A small serine, set on a helix just beyond a run of long, positively charged side chains, marks the binding site on this bacterial HicA family toxin, part of a type II toxin-antitoxin system. The binder is a nanobody, numbered sequentially along its chain, as is the target. All structures and binding outcomes here are computed, not measured.

Target sequence: MVSLFLKFTDYPCRDVKRALSALGFRFIAQKGSHEQWEKIENGIKRKVTVDCHGGVVKAKDVRSIIAQAGVSKSDFLKVIGKN

Starting nanobody: QVQLVESGGGSVQAGGSLRLSCAASGVTSSIFRMGWFRQAPGKQREFVAAINVILGKPYYADSVKGRFTITRDNAKNTMYLQMDSLKPEDTAVYYCNARAFDSGDLPKDYWGQGTQVTVSS

The two are predicted to dock like this:
């Protein structure tokens, strides 16, 4: 049985960006290490900032990304685990 | 590479129903979204419906909510659009679309060749 104890860890930036793409977000702009991603759904714009230092997004930043994306923790972890 | 083949288009009178099918083949394990778009003559292609393959969540354009239902076969790789209560303004070429992570970091869109739906008043 695969463990369902979902945990926040550092993730490769590639995996985080692929997860955001799968959730309907698109890259809009970059300033330094900060990438801005956006999704418009039913007239609502959501903005997510990805801070990609050394190819990695830190666990605390992953939590912020989930909140900004407006998705549940379990949905985000399911999507990023598909990568 | 993903290949998409639509079927099920045709002519029907207003109030009628049609069911469109889209069979996906090739490297389908990387598909994360499938959906339908439509294009009437002289107009831009518009979104109709999609299903998130990973989460199993469908979503629809406002103009078709309550009339159209998107589903996916449990055997995977085939998507359906059940179109009920059809109106003349639903007349268009309907295109199957899939989004997938091909060989790169960026997703790619794949398109079928389209199937004509004609709704007569």
């Amino acid at each position: 049985m695969v463990s369902l104890f979902l945990k926040f860890t550092d993730y490769p930036c590639r995996d985080v960006k692929r997860a955001l793409s799968a959730l309907g977000f698109r890259f809009i702009a970059q300033k330094g290490s900060h990438e801005q991603w956006e999704k418009i759904e039913n007239g609502i714009k959501r903005k997510v900032t990805v801070d990609c230092h050394g190819g990695v997004v830190k666990a605390k930043d992953v939590r912020s990304i989930i909140a900004q994306a407006g998705v549940s923790k379990s949905d985000f972890l399911k999507v990023i685990g598909k990568n | 590479q993903v290949q998409l083949v639509e079927s099920g288009g045709g002519s029907v009178q207003a109030g009628g129903s049609l069911r469109l099918s889209c069979a996906a083949s090739g490297v389908t394990s990387s598909i994360f979204r499938m959906g339908w778009f439509r294009q009437a003559p002289g107009k831009q292609r518009e979104f109709v419906a999609a299903i998130n393959v990973i989460l199993g969540k469908p979503y629809y354009a406002d103009s078709v909510k309550g009339r159209f239902t998107i589903t996916r076969d449990n055997a995977k790789n085939t998507m359906y659009l059940q179109m009920d209560s059809l109106k003349p303004e639903d007349t268009a070429v309907y295109y199957c679309n899939a989004r997938a992570f091909d060989s790169g970091d960026l997703p790619k869109d794949y398109w079928g060749q389209g199937t004509q739906v004609t709704v007569s008043s």

That serine, the target's Ser21, lies against the binder's Phe32 in the CDR1 loop and Phe101 and Pro107 in CDR3, while CDR2 meets a second helix. Each binder variant is compared with the reference, the best design so far, initially the starting nanobody.

What happens on mutating Leu55 to Val, Arg99 to Ile and Asp105 to Asn? Predicted affinity is lower. Leu55 normally rests against the target's Asp75, Lys78 and Val79, Arg99 sits near the like-charged Arg26, and Asp105 forms a salt bridge with Arg14. The variant cannot be placed reliably, but shortening the leucine and losing the bridge may outweigh any relief from repulsion.

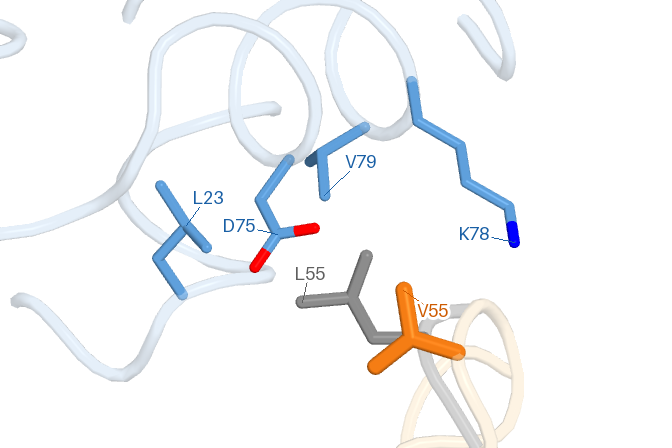
Leu55 to Val, overlaid on the reference pose, with the old side chain gray, the new one orange and target Leu23, Asp75, Lys78 and Val79 blue. Here and below, any dashes link polar atoms that lie close in one sampled model; a bond that most other predictions lack is treated as absent in the text.

How does Leu106 to Tyr fare? It roughly ties the reference in silico and is not kept. Leucine has no consistent partner, whereas tyrosine reaches the target's Phe27 and Trp37 and hydrogen-bonds to Glu35. Why these added contacts bring no gain is unclear.

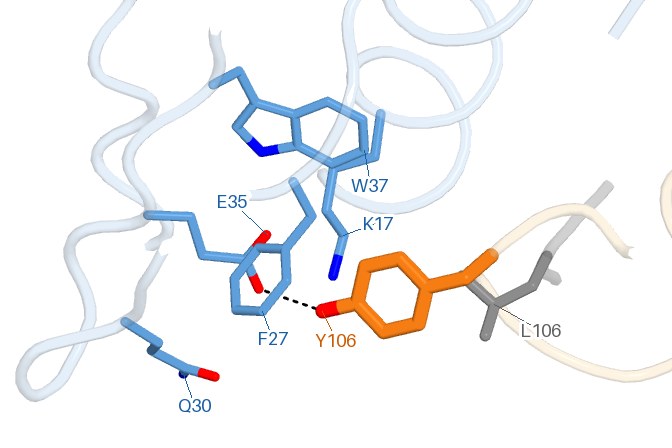
Leu106 to Tyr beside target Phe27, Glu35 and Trp37.

What about Phe32 to Ile with Leu55 to Asn? The pair underperforms in silico. Phe32 covers the target's Ser21 and Ala22, and Leu55 lies against the second helix. The new geometry is uncertain, but losing a flat ring and making a hydrophobic contact polar could each loosen the fit.

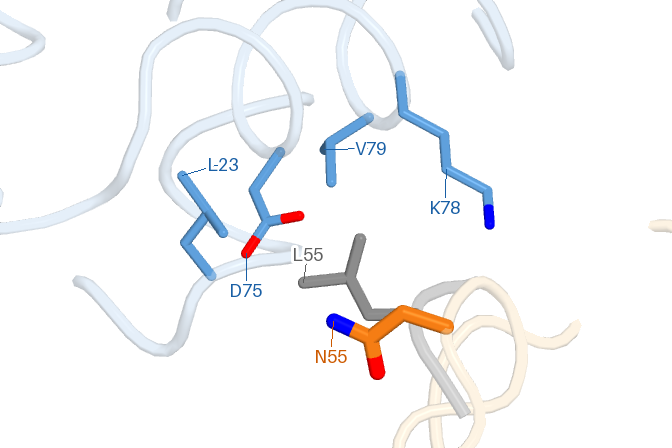
Leu55 to Asn, overlaid on the reference pose, near target Asp75, Lys78 and Val79.

What follows from Asn52 to Gln, Arg99 to Leu and Gly104 to Ser? Predicted affinity is lower. In the reference, Asn52 hydrogen-bonds to the target backbone at Ala22, and Gly104's backbone bonds to the target's Arg18. No dependable structure emerges, though a longer amide or stiffer loop might disturb these bonds, even with Arg99's charge removed.

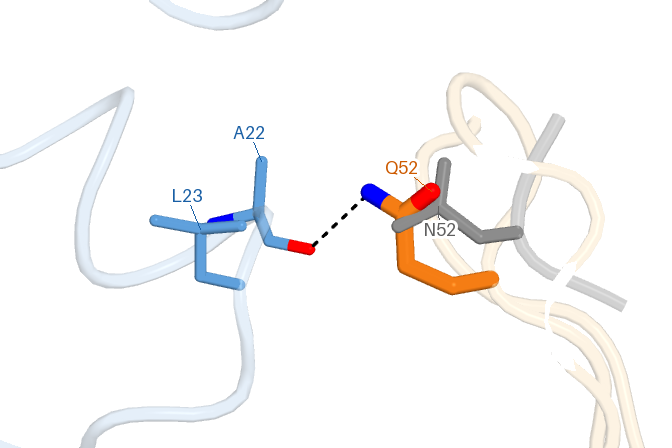
Asn52 to Gln with target Ala22 and Leu23.

How do Asn52 to Ser, Phe101 to Gln and Pro107 to Thr perform together? They underperform in silico. The original residues supply the bond to the target's Ala22, a ring against Arg18 and Ser21, and a further Ser21 contact. The new arrangement is unresolved, so any of the three could be responsible.

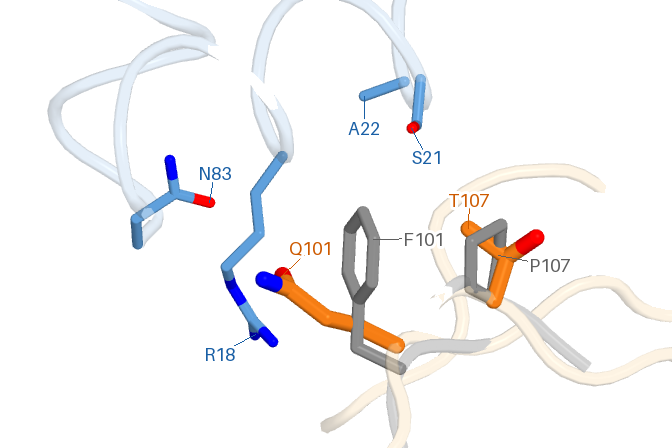
Phe101 to Gln and Pro107 to Thr, overlaid on the reference pose, near target Arg18 and Ser21.

What is the effect of Ile54 to Thr with Asp105 to Gly? This variant has lower predicted affinity. Ile54 nestles among the target's Lys78, Val79 and Lys82, and Asp105 pairs with Arg14. Less hydrophobic surface and a missing charge are plausible causes, although there is no trustworthy pose to check.

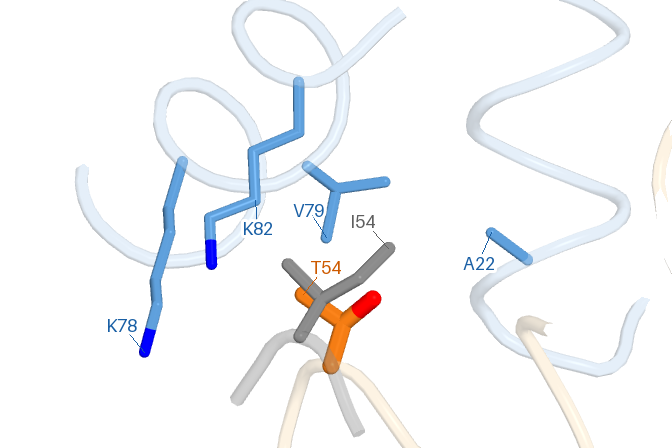
Ile54 to Thr among target Lys78, Val79 and Lys82.

Where do Leu55 to His and Phe101 to Val lead? The variant underperforms in silico. Its placement is uncertain, but histidine may suit the target's Val79 less than leucine does, and valine may be too short to span Arg18 and Ser21.

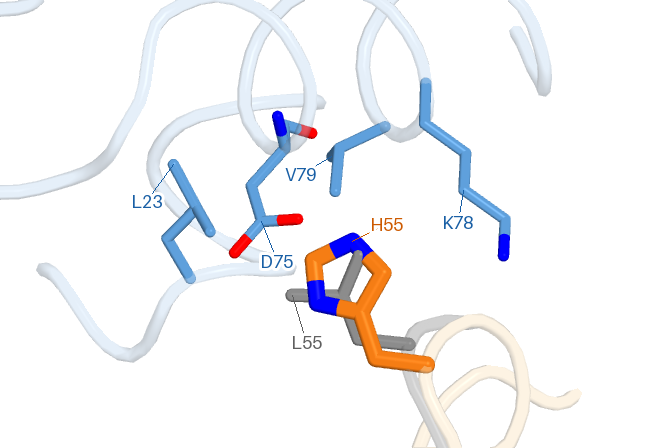
Leu55 to His, overlaid on the reference pose, beside target Asp75, Lys78 and Val79.

What does Phe101 to Trp do? Predicted affinity is about the same, so phenylalanine stays. Tryptophan also lies on the target's Arg18 and Ser21, suggesting that either ring serves. Elsewhere, the binder's Tyr59 meets the target's Glu41 and its Asp109 pairs with Arg26, without net benefit.

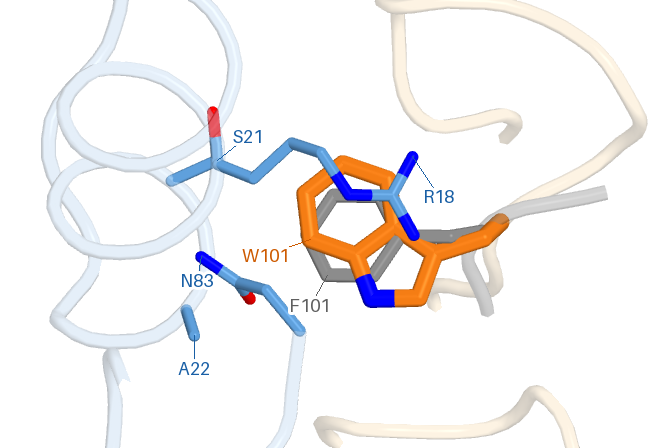
Phe101 to Trp with target Arg18 and Ser21.

How does Asn52 to Leu compare? It is level in silico and is not adopted. Leucine trades the bond to the target's Ala22 for contact with Leu23 and Gly24. Among other shifts, the binder's Lys57 moves its salt bridge from Asp75 to Glu41 but approaches the positive Lys39, so gains and losses may cancel.

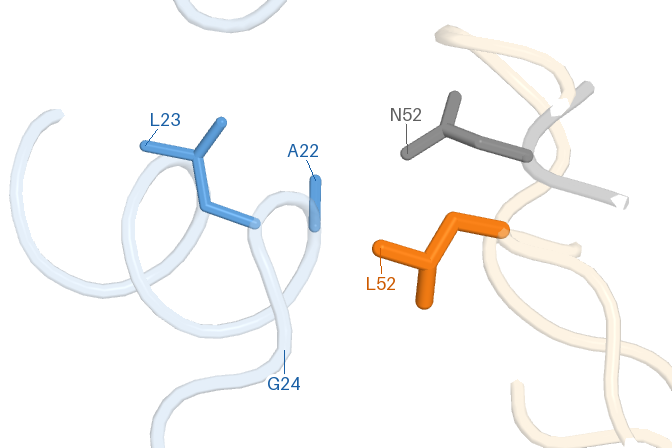
Asn52 to Leu beside target Ala22, Leu23 and Gly24.

What comes of combining Tyr59 to Asn with Leu106 to Tyr? Predicted affinity is higher, and this variant becomes the reference. Neither original residue has a stable partner. Tyr106 now lies against the target's Phe27 and hydrogen-bonds to Glu35, while Asn59 only grazes Glu41. Since Tyr106 alone is neutral, Asn59 or the combination probably matters, though so faint a contact explains little.

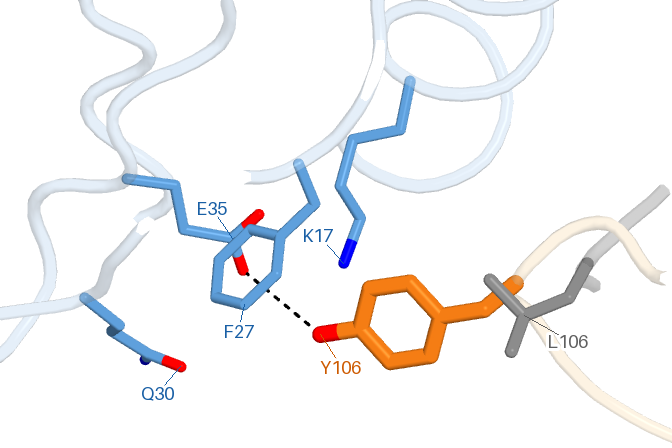
Leu106 to Tyr near target Lys17, Phe27, Gln30 and Glu35.

How does the new reference respond to Ile54 to Ser and Pro107 to Leu? Predicted affinity is much lower. Ile54 contacts the target's Val79 and Lys82, and Pro107 touches Ser21. The variant's position is unreliable, but serine may leave a gap, and removing proline may loosen CDR3.

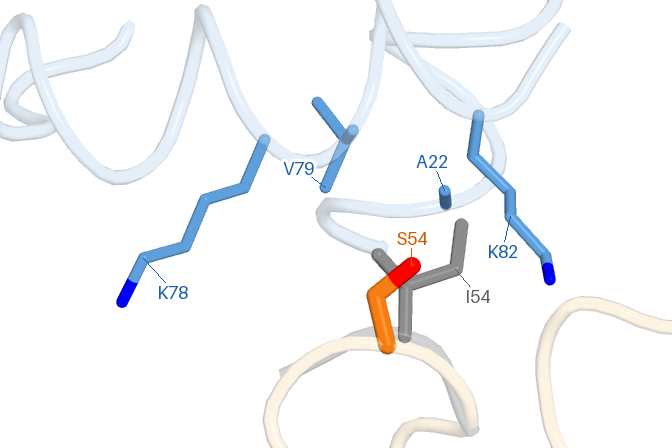
Ile54 to Ser, overlaid on the reference pose, near target Lys78, Val79 and Lys82.

What happens with Phe101 to Ile alone? It underperforms by a wide margin in silico. No convincing pose emerges, but since tryptophan is tolerated in the starting design, the target's Arg18 and Ser21 appear to need a broad, flat ring, which a branched hydrophobic chain cannot mimic.

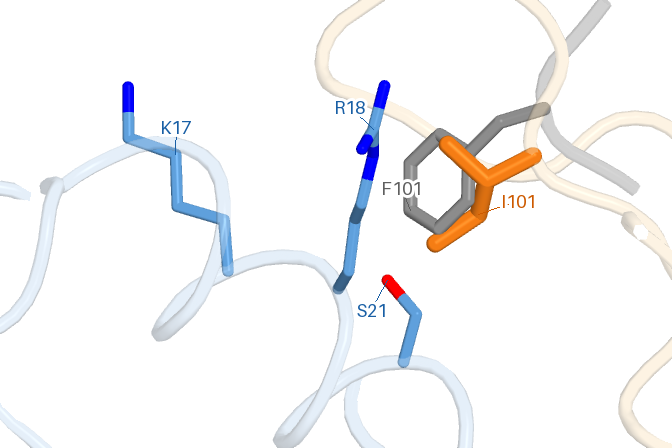
Phe101 to Ile with target Lys17, Arg18 and Ser21.

And Phe32 to Ser with Phe101 to Val? Predicted affinity is lower. Both rings around the target's Ser21 disappear, probably costing close packing. Without a reliable structure, it is unclear why the drop is smaller than with Ile101.

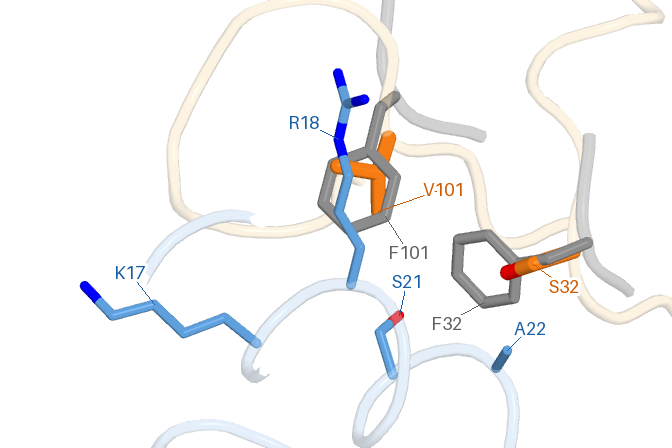
Phe101 to Val and Phe32 to Ser near target Arg18, Ser21 and Ala22.

What results from Phe32 to His, Asn52 to Leu and Arg99 to Tyr? Predicted affinity is much higher, and all three mutations enter the reference. His32 keeps a ring against the target helix while adding hydrogen bonds to Ser21 and the backbone of Arg18 and Ala22. Leu52 exchanges its predecessor's Ala22 bond for contact with Leu23. Tyr99 lies along the target's Arg26 and bonds to the Phe27 backbone, replacing a like-charge encounter. The binder's Asp105 loses its Arg14 bridge, but new bonds and reduced repulsion plausibly outweigh that. No single mutation can take the credit.

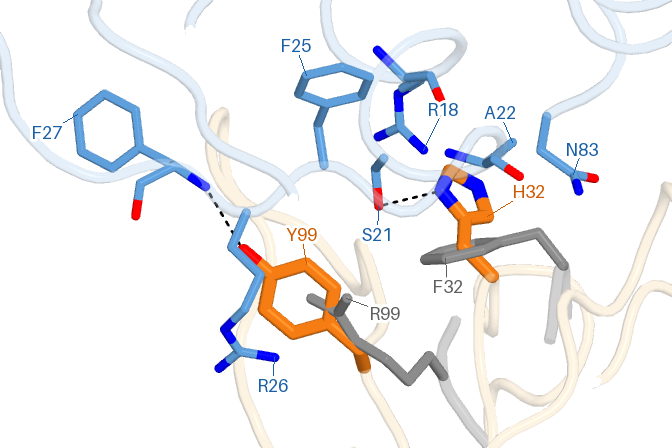
Phe32 to His and Arg99 to Tyr with target Arg18, Ser21, Ala22, Arg26 and Phe27.

How does Pro107 to Asp fare? Predicted affinity is essentially unchanged, and proline stays. Aspartate swaps contact with the target's Trp37 for a hydrogen bond to Ser21, and the Arg14 bridge returns. The binder's His32 and Tyr99 each lose a bond to the target backbone, perhaps offsetting those gains.

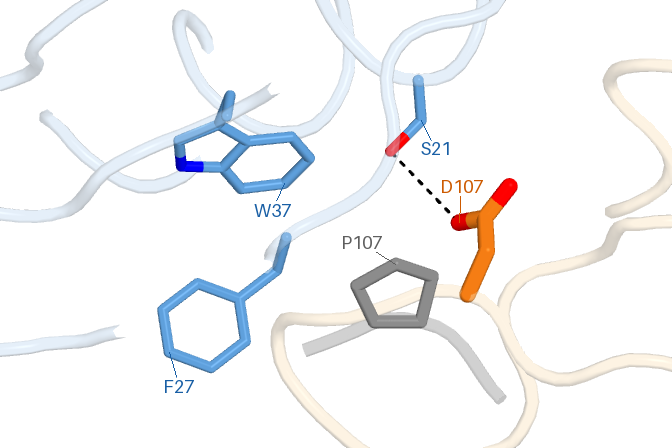
Pro107 to Asp beside target Ser21, Phe27 and Trp37.

What does Tyr99 to Phe do? It outperforms the reference in silico and replaces it. Removing the hydroxyl forfeits the bond to the target's Phe27, but the ring now touches Ser21, Gly24 and Phe25 as well as Arg26. A snugger fit seems to outweigh the hydrogen bonds lost here and elsewhere.

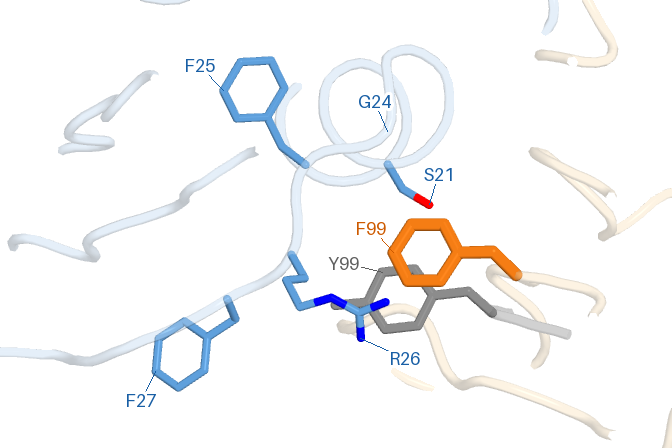
Tyr99 to Phe with target Ser21, Gly24, Phe25, Arg26 and Phe27.

This variant is the best overall, with much higher predicted affinity than the start. It carries Phe32 to His, Asn52 to Leu, Tyr59 to Asn, Arg99 to Phe and Leu106 to Tyr.

Final sequence: QVQLVESGGGSVQAGGSLRLSCAASGVTSSIHRMGWFRQAPGKQREFVAAILVILGKPNYADSVKGRFTITRDNAKNTMYLQMDSLKPEDTAVYYCNAFAFDSGDYPKDYWGQGTQVTVSS

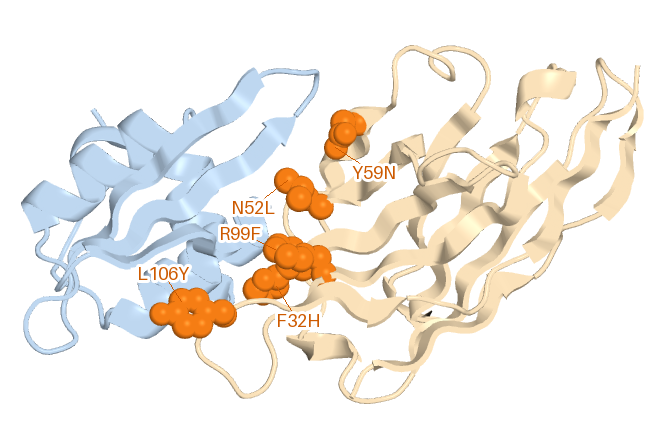
The final complex, with the target pale blue, the binder pale orange and the mutated side chains as orange spheres.

The predictions favor a binder that surrounds the target's Ser21 with rings: an aromatic side chain at 101 against Arg18, phenylalanine at 99 beside Arg26 and, on evidence from combined mutations, a hydrogen-bonding histidine at 32. Hydrophobic residues at 52, 54 and 55 cover the target's Leu23 and the helix around Val79. At the edges, the binder's Lys57, Asp105 and Asp109 complement the target's Asp75, Arg14 and Arg26, and Asn59 and Tyr106 are favored together.

The clearest thing to avoid is a branched aliphatic residue in place of the ring at 101. Smaller or more polar residues at 54 and 55, loss of the acid at 105 and a positive charge at 99 also look unfavorable, although none is tested in isolation.